The target is a response regulator from Shewanella, possibly a single domain of it: MSKKILRIIIADKKHENRLCIEKQLNSLGYFRIITTASFAEASRLAQVENFQVGLVIIEESLIHTEHFNQLRTQSATPNILVYRTQMFTTWDQTLIGLPDIEALRTVMSNF

The starting nanobody, numbered sequentially along its chain: QVQLQESGGGLVQAGGSLRLSCAASGSISSIKYMGWYRQAPGKEREFVAGINNVGRTAYADSVKGRFTISRDNDTVYLQMNSLKPEDTAVYYCAAAKIFILYTEFFFDYWGQGTQVTVSS

Predicted complex (target, then binder):
């Protein structure tokens, strides 16, 4: 019960991706979800006093490394899930994709 | 902090097997994901296999069916069967404090590497 009140941010440039992940989290009982196309907005929201975000789910291409390291080292750091939807020519295509329901279930079991 | 120590590398004939180990020490309770990566001379480092703290695994297509990642407490293993000369590389253990599905860019800790050489 108390874990279902967890606040989650989903950051991805594509609306369809944000919706897909949100629906899967809804099916797991998590409804306090904010979606954004912006790493800057996701980072700002994760830092708002009295608006504790427990999990930030971010597509890799949105991430600016220096700002991401700042987010990870703050005293009120949320848990973070990073995934990749873009293919580099030197990477195996099986290493890309949205988090599926099993991956999300695994991550959520740590809350 | 976390320190990672690989072992188990060596020289092996094609078709043979090796088992790599990675022992983690230090502040290990913060680790959410561990993986194996490899880098052959003149090539970019590539993902091989990963495992999270509840046992979920992922593999590169090039090693599926031949390699198995497993975890026993603070140690992660990579069982490598049916080895091929193209598996020759330095193998690195890596660990992350964040949940990672399929990327190498956000790992917090890396081992020194262990050489695997597969002769034909």
């Amino acid at each position: 019960m108390s874990k279902k009140i967890l606040r989650i941010i989903i950051a991805d440039k594509k609306h369809e991706n944000r919706l897909c992940i949100e629906k899967q989290l809804n099916s797991l009982g998590y409804f306090r979800i904010i979606t954004t196309a912006s790493f800057a907005e996701a980072s700002r929201l994760a830092q708002v006093e009295n608006f504790q975000v427990g999990l930030v789910i971010i597509e890799e291409s949105l991430i600016h490394t220096e700002h991401f390291n700042q987010l990870r080292t703050q005293s009120a750091t949320p848990n973070i899930l990073v995934y990749r939807t873009q293919m580099f020519t030197t990477w195996d295509q099986t290493l890309i994709g949205l988090p599926d329901i099993e991956a999300l279930r695994t991550v959520m079991s740590n809350f | 902090q976390v320190q990672l120590q690989e072992s188990g590398g060596g020289l092996v004939q094609a078709g043979g097997s090796l088992r790599l180990s990675c022992a983690a020490s230090g502040s290990i309770s913060s680790i959410k994901y561990m993986g194996w990566y490899r880098q052959a001379p003149g090539k970019e480092r590539e993902f091989v296999a990963g495992i999270n703290n509840v046992g979920r695994t992922a593999y590169a297509d090039s090693v599926k069916g031949r390699f198995t990642i497993s975890r026993d407490n603070d140690t992660v293993y990579l069982q490598m069967n049916s080895l091929k000369p193209e598996d020759t590389a330095v193998y690195y253990c890596a660990a992350a404090k964040i949940f990672i599905l399929y990327t190498e860019f956000f790992f917090d800790y890396w081992g020194q590497g262990t050489q695997v050489t597969v002769s034909s």

Every structure here, and every verdict on whether binding rises, falls or holds, is computed rather than measured.

Is V54I/Y102M/F105L/F106L predicted to make the binder–target association less stable? Yes, and the model finds no convincing placement for the binder. Its CDR3 loses three aromatic rings: Tyr102 lay against the target's Leu95 and Ile96, Phe105 against Glu60 and Phe88, and Phe106 against Glu60, Ile63, Phe68 and Val82. Val54, in CDR2, only grazed the target. The slimmer CDR3 replacements may cover too little surface, and the starting design stays.

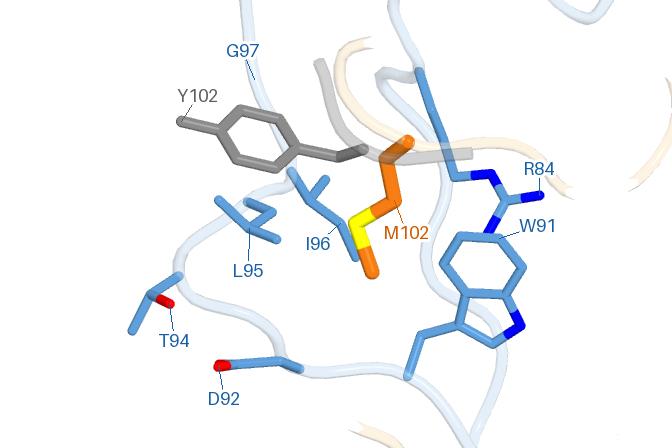
Y102M near the target's Leu95 and Ile96, with the old side chain gray, the new one orange and target residues blue. In every panel, a dashed line is a polar contact in that particular model; the text counts only contacts that most of the models share.

How is predicted binding affected by Y102T/D108E? Negatively, and the binding position becomes uncertain. Threonine offers less surface than tyrosine to the target's Leu95 and Ile96. Glutamate keeps the charge of the binder's Asp108, but its extra length could upset the salt bridge to the target's Arg72. Both swaps are dropped.

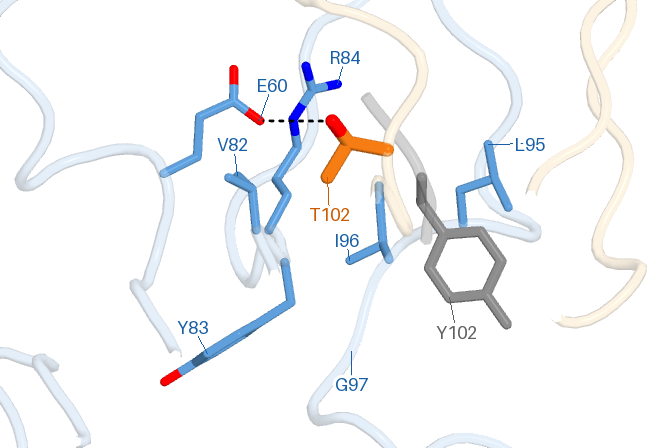
Y102T beside the target's Arg84, Leu95 and Ile96.

What does I98W/Y102N/T103K/F106Y do to the binder's modelled affinity? It lowers it, leaving no dependable complex. The binder's Ile98 and Phe106 both pressed on the target's Phe68, where bulkier replacements may not fit. Asparagine removes the ring at binder position 102, and lysine replaces Thr103, which hydrogen-bonded to the target's Glu60 and Arg84. None is kept.

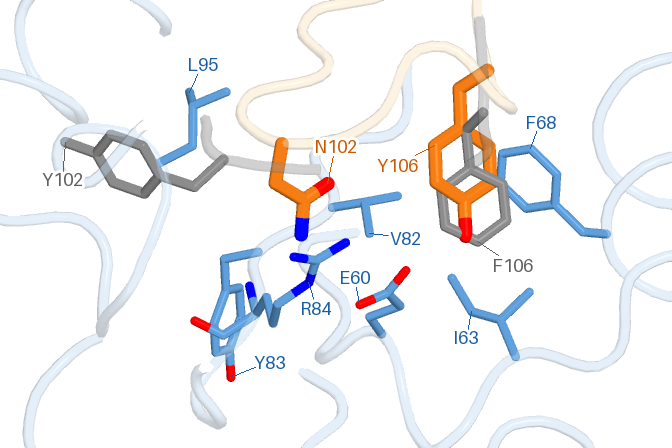
Y102N and F106Y with the target's Ile63, Phe68, Val82 and Leu95.

What's the predicted effect of F105R on binding? Positive. The binder's Phe105 rested on the target's Glu60 and Phe88. Arginine gives up Phe88 but both lies against Glu60 and forms a salt bridge with it, so a positive charge seems to suit this acidic spot better than a ring.

Nearby, the binder's Leu101 and Tyr102 pick up the target's Tyr83 and Gly97, respectively. Binder Asn53 loses its hydrogen bond to target Asn110, and binder Asp61 no longer packs against target Thr94. This becomes the best design so far.

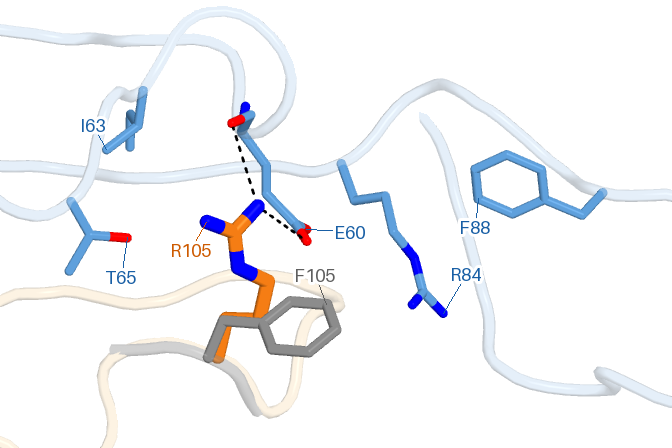
F105R with the target's Glu60, Arg84 and Phe88.

Is V54R expected to harm binding? No, it is likely neutral. The binder's Val54 had no lasting contact, whereas arginine reaches a target helix, touching Thr106 and hydrogen-bonding to Ser109. The bond from binder Asn53 to target Asn110 also returns. These added contacts bring no clear gain, so the swap is not adopted.

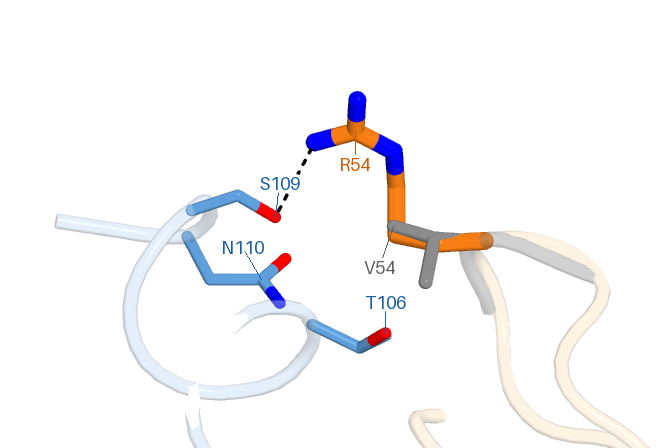
V54R near the target's Thr106, Ser109 and Asn110, with the old binder laid onto the new pose.

Does K97W make the modelled association less stable? Yes, and the binder's placement becomes unreliable. Its Lys97, in CDR3, only brushed the target's Arg72, so lost contacts explain little. A bulky tryptophan might crowd the interface or disturb the loop. Lysine stays.

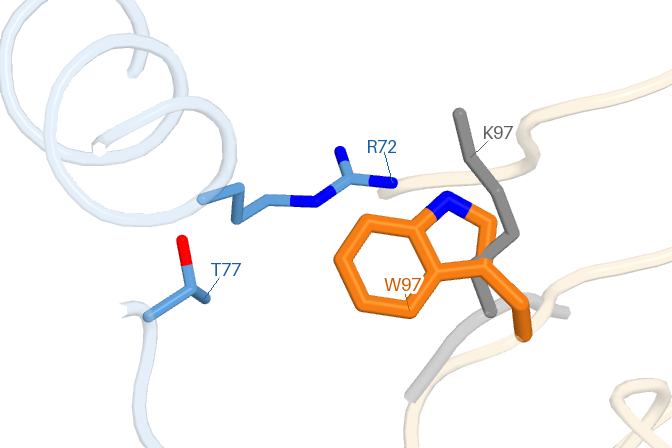
K97W near the target's Arg72 and Thr77.

How does predicted binding respond to K32R/I98P/L101F/Y102S? Very negatively, with no credible docking. Lys32, in CDR1, had no regular partner, but the binder's Ile98 met the target's Phe68 and Ile80. Its Leu101 sat among the target's Leu81, Tyr83, Pro99 and Ala103 while pairing backbones with Val82. Proline could distort this stretch, phenylalanine could overfill the leucine's site, and serine sheds the packing of the binder's Tyr102. All are discarded.

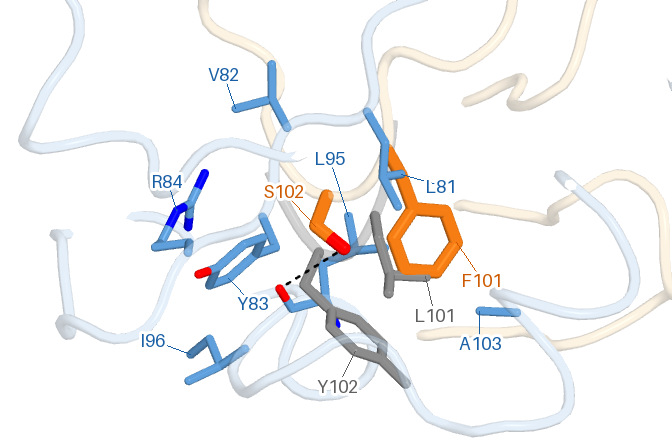
L101F and Y102S with the target's Leu81, Tyr83, Leu95 and Ala103.

What does Y102M/F106I do to computed affinity? It lowers it, and the model cannot settle on a complex. The binder's Tyr102 covered the target's Leu95, Ile96 and Gly97, and its Phe106 covered Ile63, Phe68 and Val82. Both replacements are hydrophobic, which suggests that shape also matters at one site or both. The rings stay.

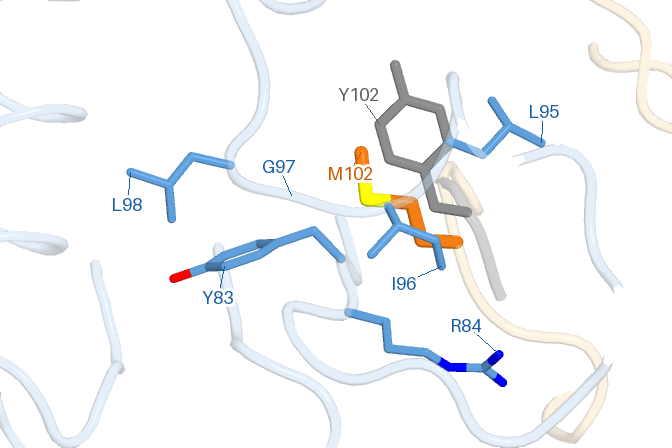
Y102M alongside the target's Leu95, Ile96 and Gly97.

What's the predicted effect of F99L? Negative. The binder's Phe99 formed backbone hydrogen bonds with Ile80 and Val82 on a target strand, while its side chain contacted Ile80, Leu81, Val107 and Asn110. With leucine, no trustworthy arrangement emerges, perhaps because a smaller side chain cannot span strand and helix. It is not kept.

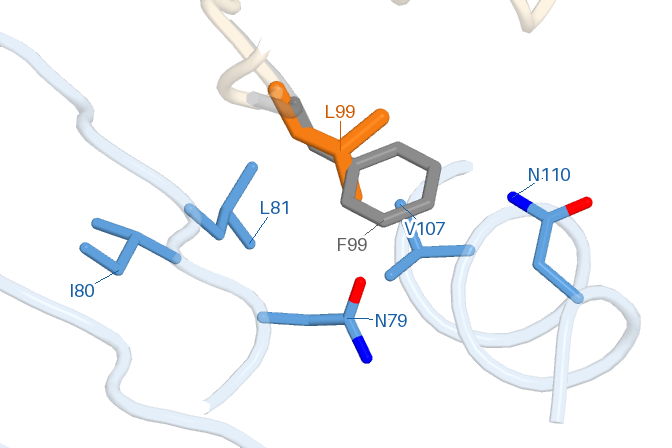
F99L among the target's Ile80, Leu81, Val107 and Asn110.

Is V54T/I98R expected to be harmful to binding? Yes, very harmful, and the binding position is left unresolved. The binder's Val54 had no stable contact to lose, whereas its Ile98 lay against the target's hydrophobic Phe68 and Ile80. Putting a charge there, near the target's Arg72, is the likelier culprit, though it is not tested alone. Neither swap survives.

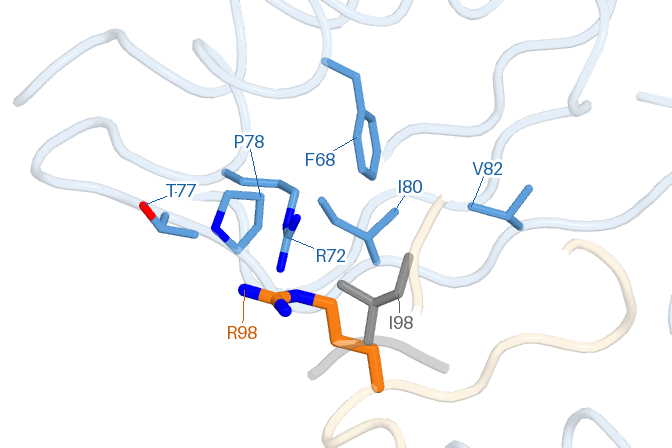
I98R near the target's Phe68, Arg72 and Ile80.

Is F99I predicted to destabilize the association? Yes, and again no clear complex forms. Like leucine, isoleucine keeps binder position 99 hydrophobic but takes away the ring. Together, these single swaps suggest that the surface around the target's Leu81 and Val107 prefers phenylalanine's broad, flat face, so it stays.

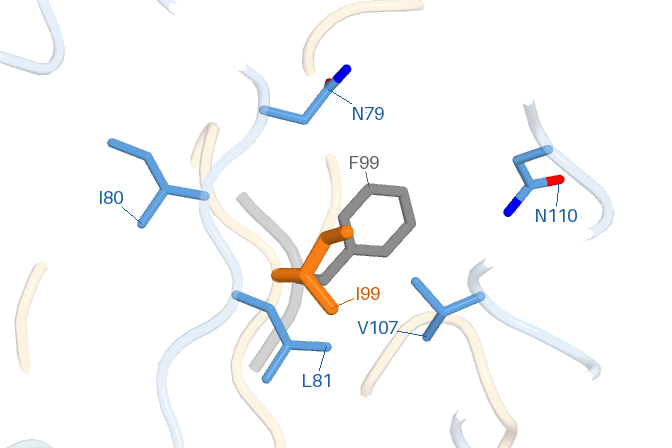
F99I with the target's Leu81, Val107 and Asn110.

How is modelled binding affected by K97Q/L101F/T103V/D108S? Negatively, with the placement in doubt. Valine lacks the hydroxyl that binder Thr103 offered target Glu60, and serine lacks the charge that paired binder Asp108 with target Arg72. The closely surrounded Leu101 of the binder also grows, and its lightly engaged Lys97 loses its charge. The causes cannot be separated, and the set is dropped.

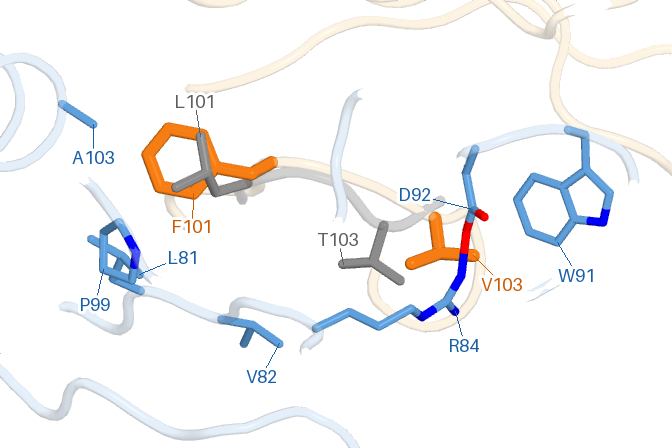
L101F and T103V near the target's Leu81, Val82, Arg84 and Pro99.

What does V54S/F106V do to predicted affinity? It lowers it, and the binder finds no reliable seat. Its Val54 contributed little direct contact, so suspicion falls on position 106, where valine probably underfills the patch formed by the target's Ile63, Phe68 and Val82. The best design so far stands.

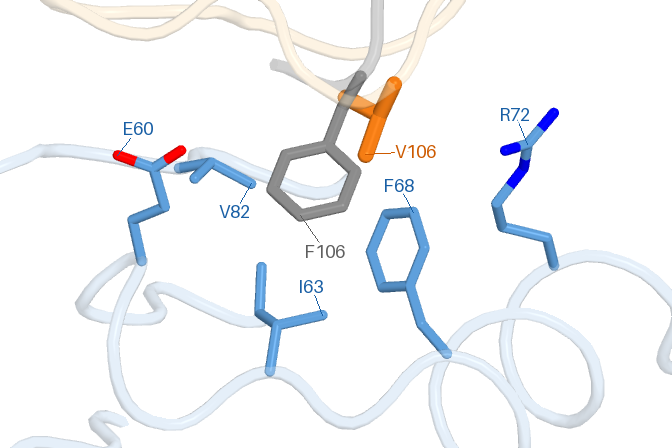
F106V facing the target's Ile63, Phe68 and Val82.

What's the computed effect of K32Q/I98V/I100T/F106Y on binding? Strongly negative, without a convincing complex. The binder's Lys32 and Ile100 had little or no contact. Its Ile98 and Phe106, however, shared the hydrophobic surface around the target's Phe68, and shortening one while adding a hydroxyl to the other may spoil that fit. None carries forward.

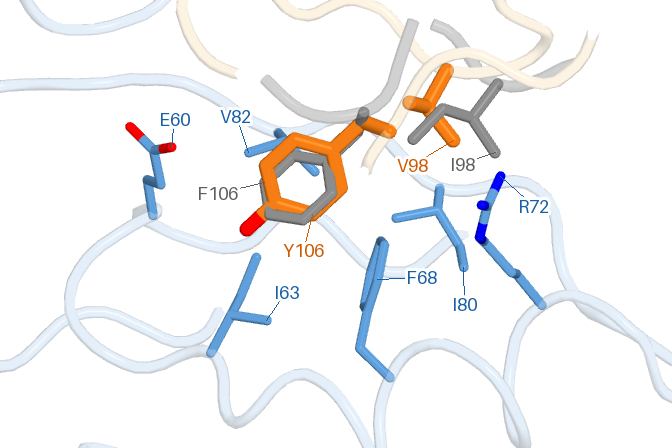
F106Y and I98V around the target's Ile63, Phe68, Ile80 and Val82.

Is F106D predicted to harm binding? Yes, and the docking becomes uncertain. The binder trades a ring for a short, charged side chain facing the target's Ile63, Phe68 and Val82, close to the acidic Glu60. Lost packing, the cost of burying a charge and repulsion could all contribute. Phenylalanine remains.

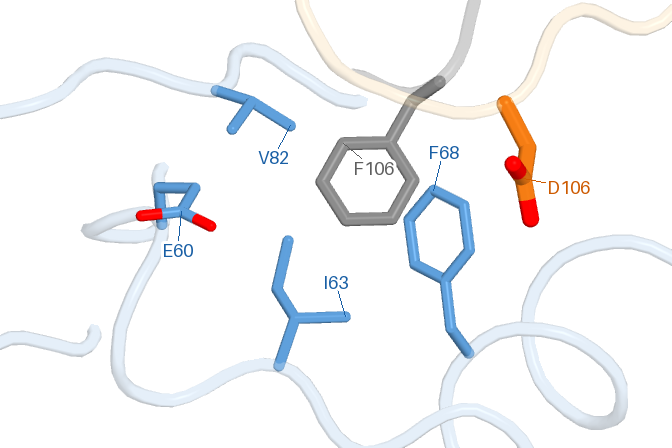
F106D beside the target's Glu60, Ile63, Phe68 and Val82.

Does N52T/E104D make the modelled association less stable? No, it becomes more stable. Neither original residue held a consistent contact in the best design so far. Now Thr52, in CDR2, rests on the target's Thr106, and Asp104, in CDR3, on its Trp91. Hydrogen bonds also return from binder Asn53 to target Asn110 and from binder Thr103 to target Arg84. The compact replacements may help both loops settle, though neither can be credited alone. Both are carried forward.

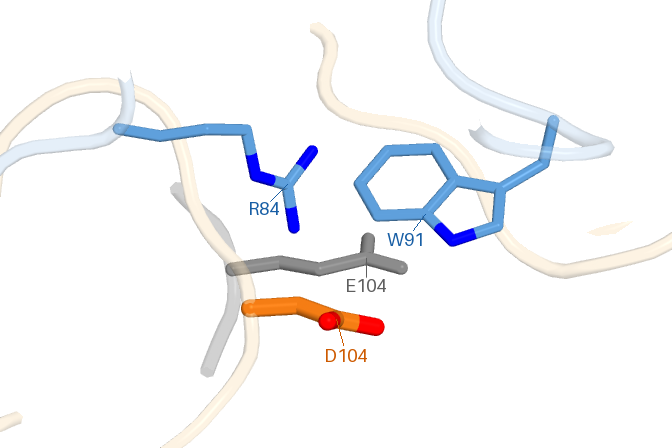
E104D near the target's Arg84 and Trp91.

How is predicted binding affected by R56V/I100A? Negatively. In CDR2, valine touches the target's Thr106 as Arg56 did, and binder Ala100 skims target Leu81 and Val82 as isoleucine did. The difference may lie elsewhere: the binder's Thr52 and Asn53 lose their contacts with the target helix, and its Thr103 stops packing against target Glu60. Although binder Ile98 gains target Val82, binder Asp104 now sits near the like-charged Glu60. The pair is dropped.

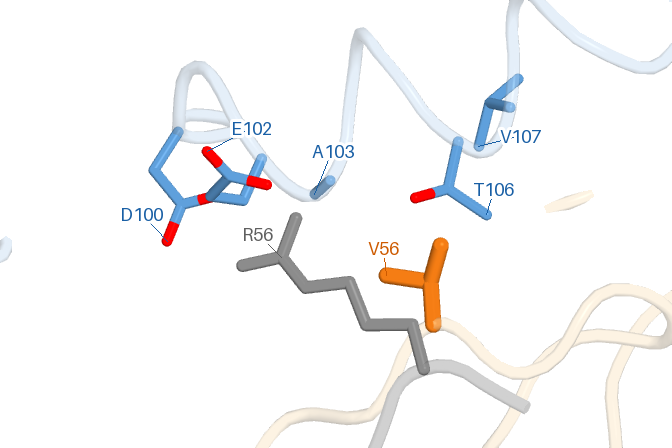
R56V near the target's Ala103, Thr106 and Val107.

What does V54R/R56G/I100L/F107P do to modelled affinity? It raises it greatly, and the binder shifts position. Where its Val54 touched the target's Thr106, Arg54 lies against Asn110 and makes backbone-mediated hydrogen bonds with it. Gly56 largely gives up arginine's contact with the target's Thr106. In CDR3, Leu100 remains marginal, and proline at 107, like phenylalanine, has no lasting partner.

The binder's Lys32 and Thr52 gain hydrogen bonds to the target's Asn79 and Asn110, respectively, and framework Lys64 forms a salt bridge with the target's Asp100. Contacts from binder Thr52, Asn53 and Tyr102 to target Thr106, Asn110 and Leu95, respectively, are lost. Since V54R alone was neutral in an earlier round, the gain may come from the swaps reshaping the loops together. All are kept.

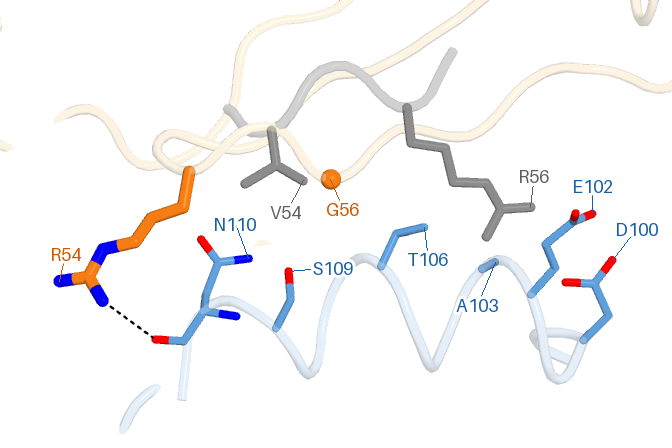
V54R and R56G along the target's Ala103, Thr106, Ser109 and Asn110.

That round gives the best design overall, N52T/V54R/R56G/I100L/E104D/F105R/F107P, which has a confidently modelled interface and is predicted to bind far better than the start: QVQLQESGGGLVQAGGSLRLSCAASGSISSIKYMGWYRQAPGKEREFVAGITNRGGTAYADSVKGRFTISRDNDTVYLQMNSLKPEDTAVYYCAAAKIFLLYTDRFPDYWGQGTQVTVSS

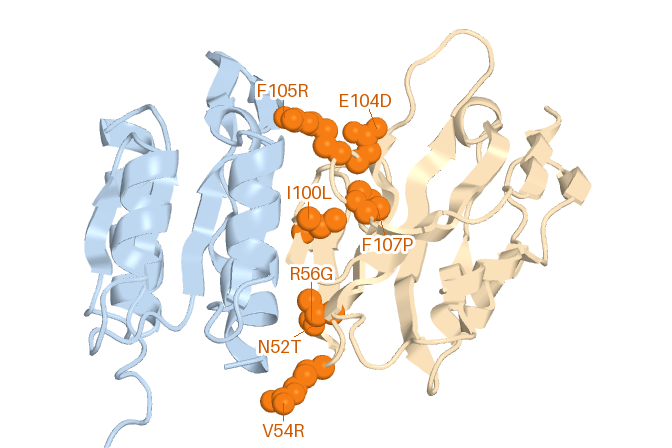
The whole final complex, with the target pale blue, the binder pale orange and the side chains that differ from the start as orange spheres.

What does this target want from a binder? The predictions favor a CDR3 that pairs its backbone with the target strand from Ile80 to Arg84 and places hydrophobic side chains on either side. The binder's Phe99 and Leu101 cover the side around the target's Leu81 and Val107, while its Ile98 and Phe106 cover the Phe68 side. Single swaps support phenylalanine at 99 and 106. The evidence for binder Ile98, Leu101 and Tyr102 comes only from combined swaps.

Around that core, the predictions favor complementary polar groups: binder Arg105 and Thr103 for target Glu60, binder Asp104 for target Arg84, and binder Asp108 for target Arg72. They also favor a CDR2 that hydrogen-bonds to the target's Asn110, as Thr52 and Arg54 do alongside Gly56. They argue against aliphatic substitutes for either core phenylalanine, charges on the Phe68 patch, and tryptophan at binder position 97.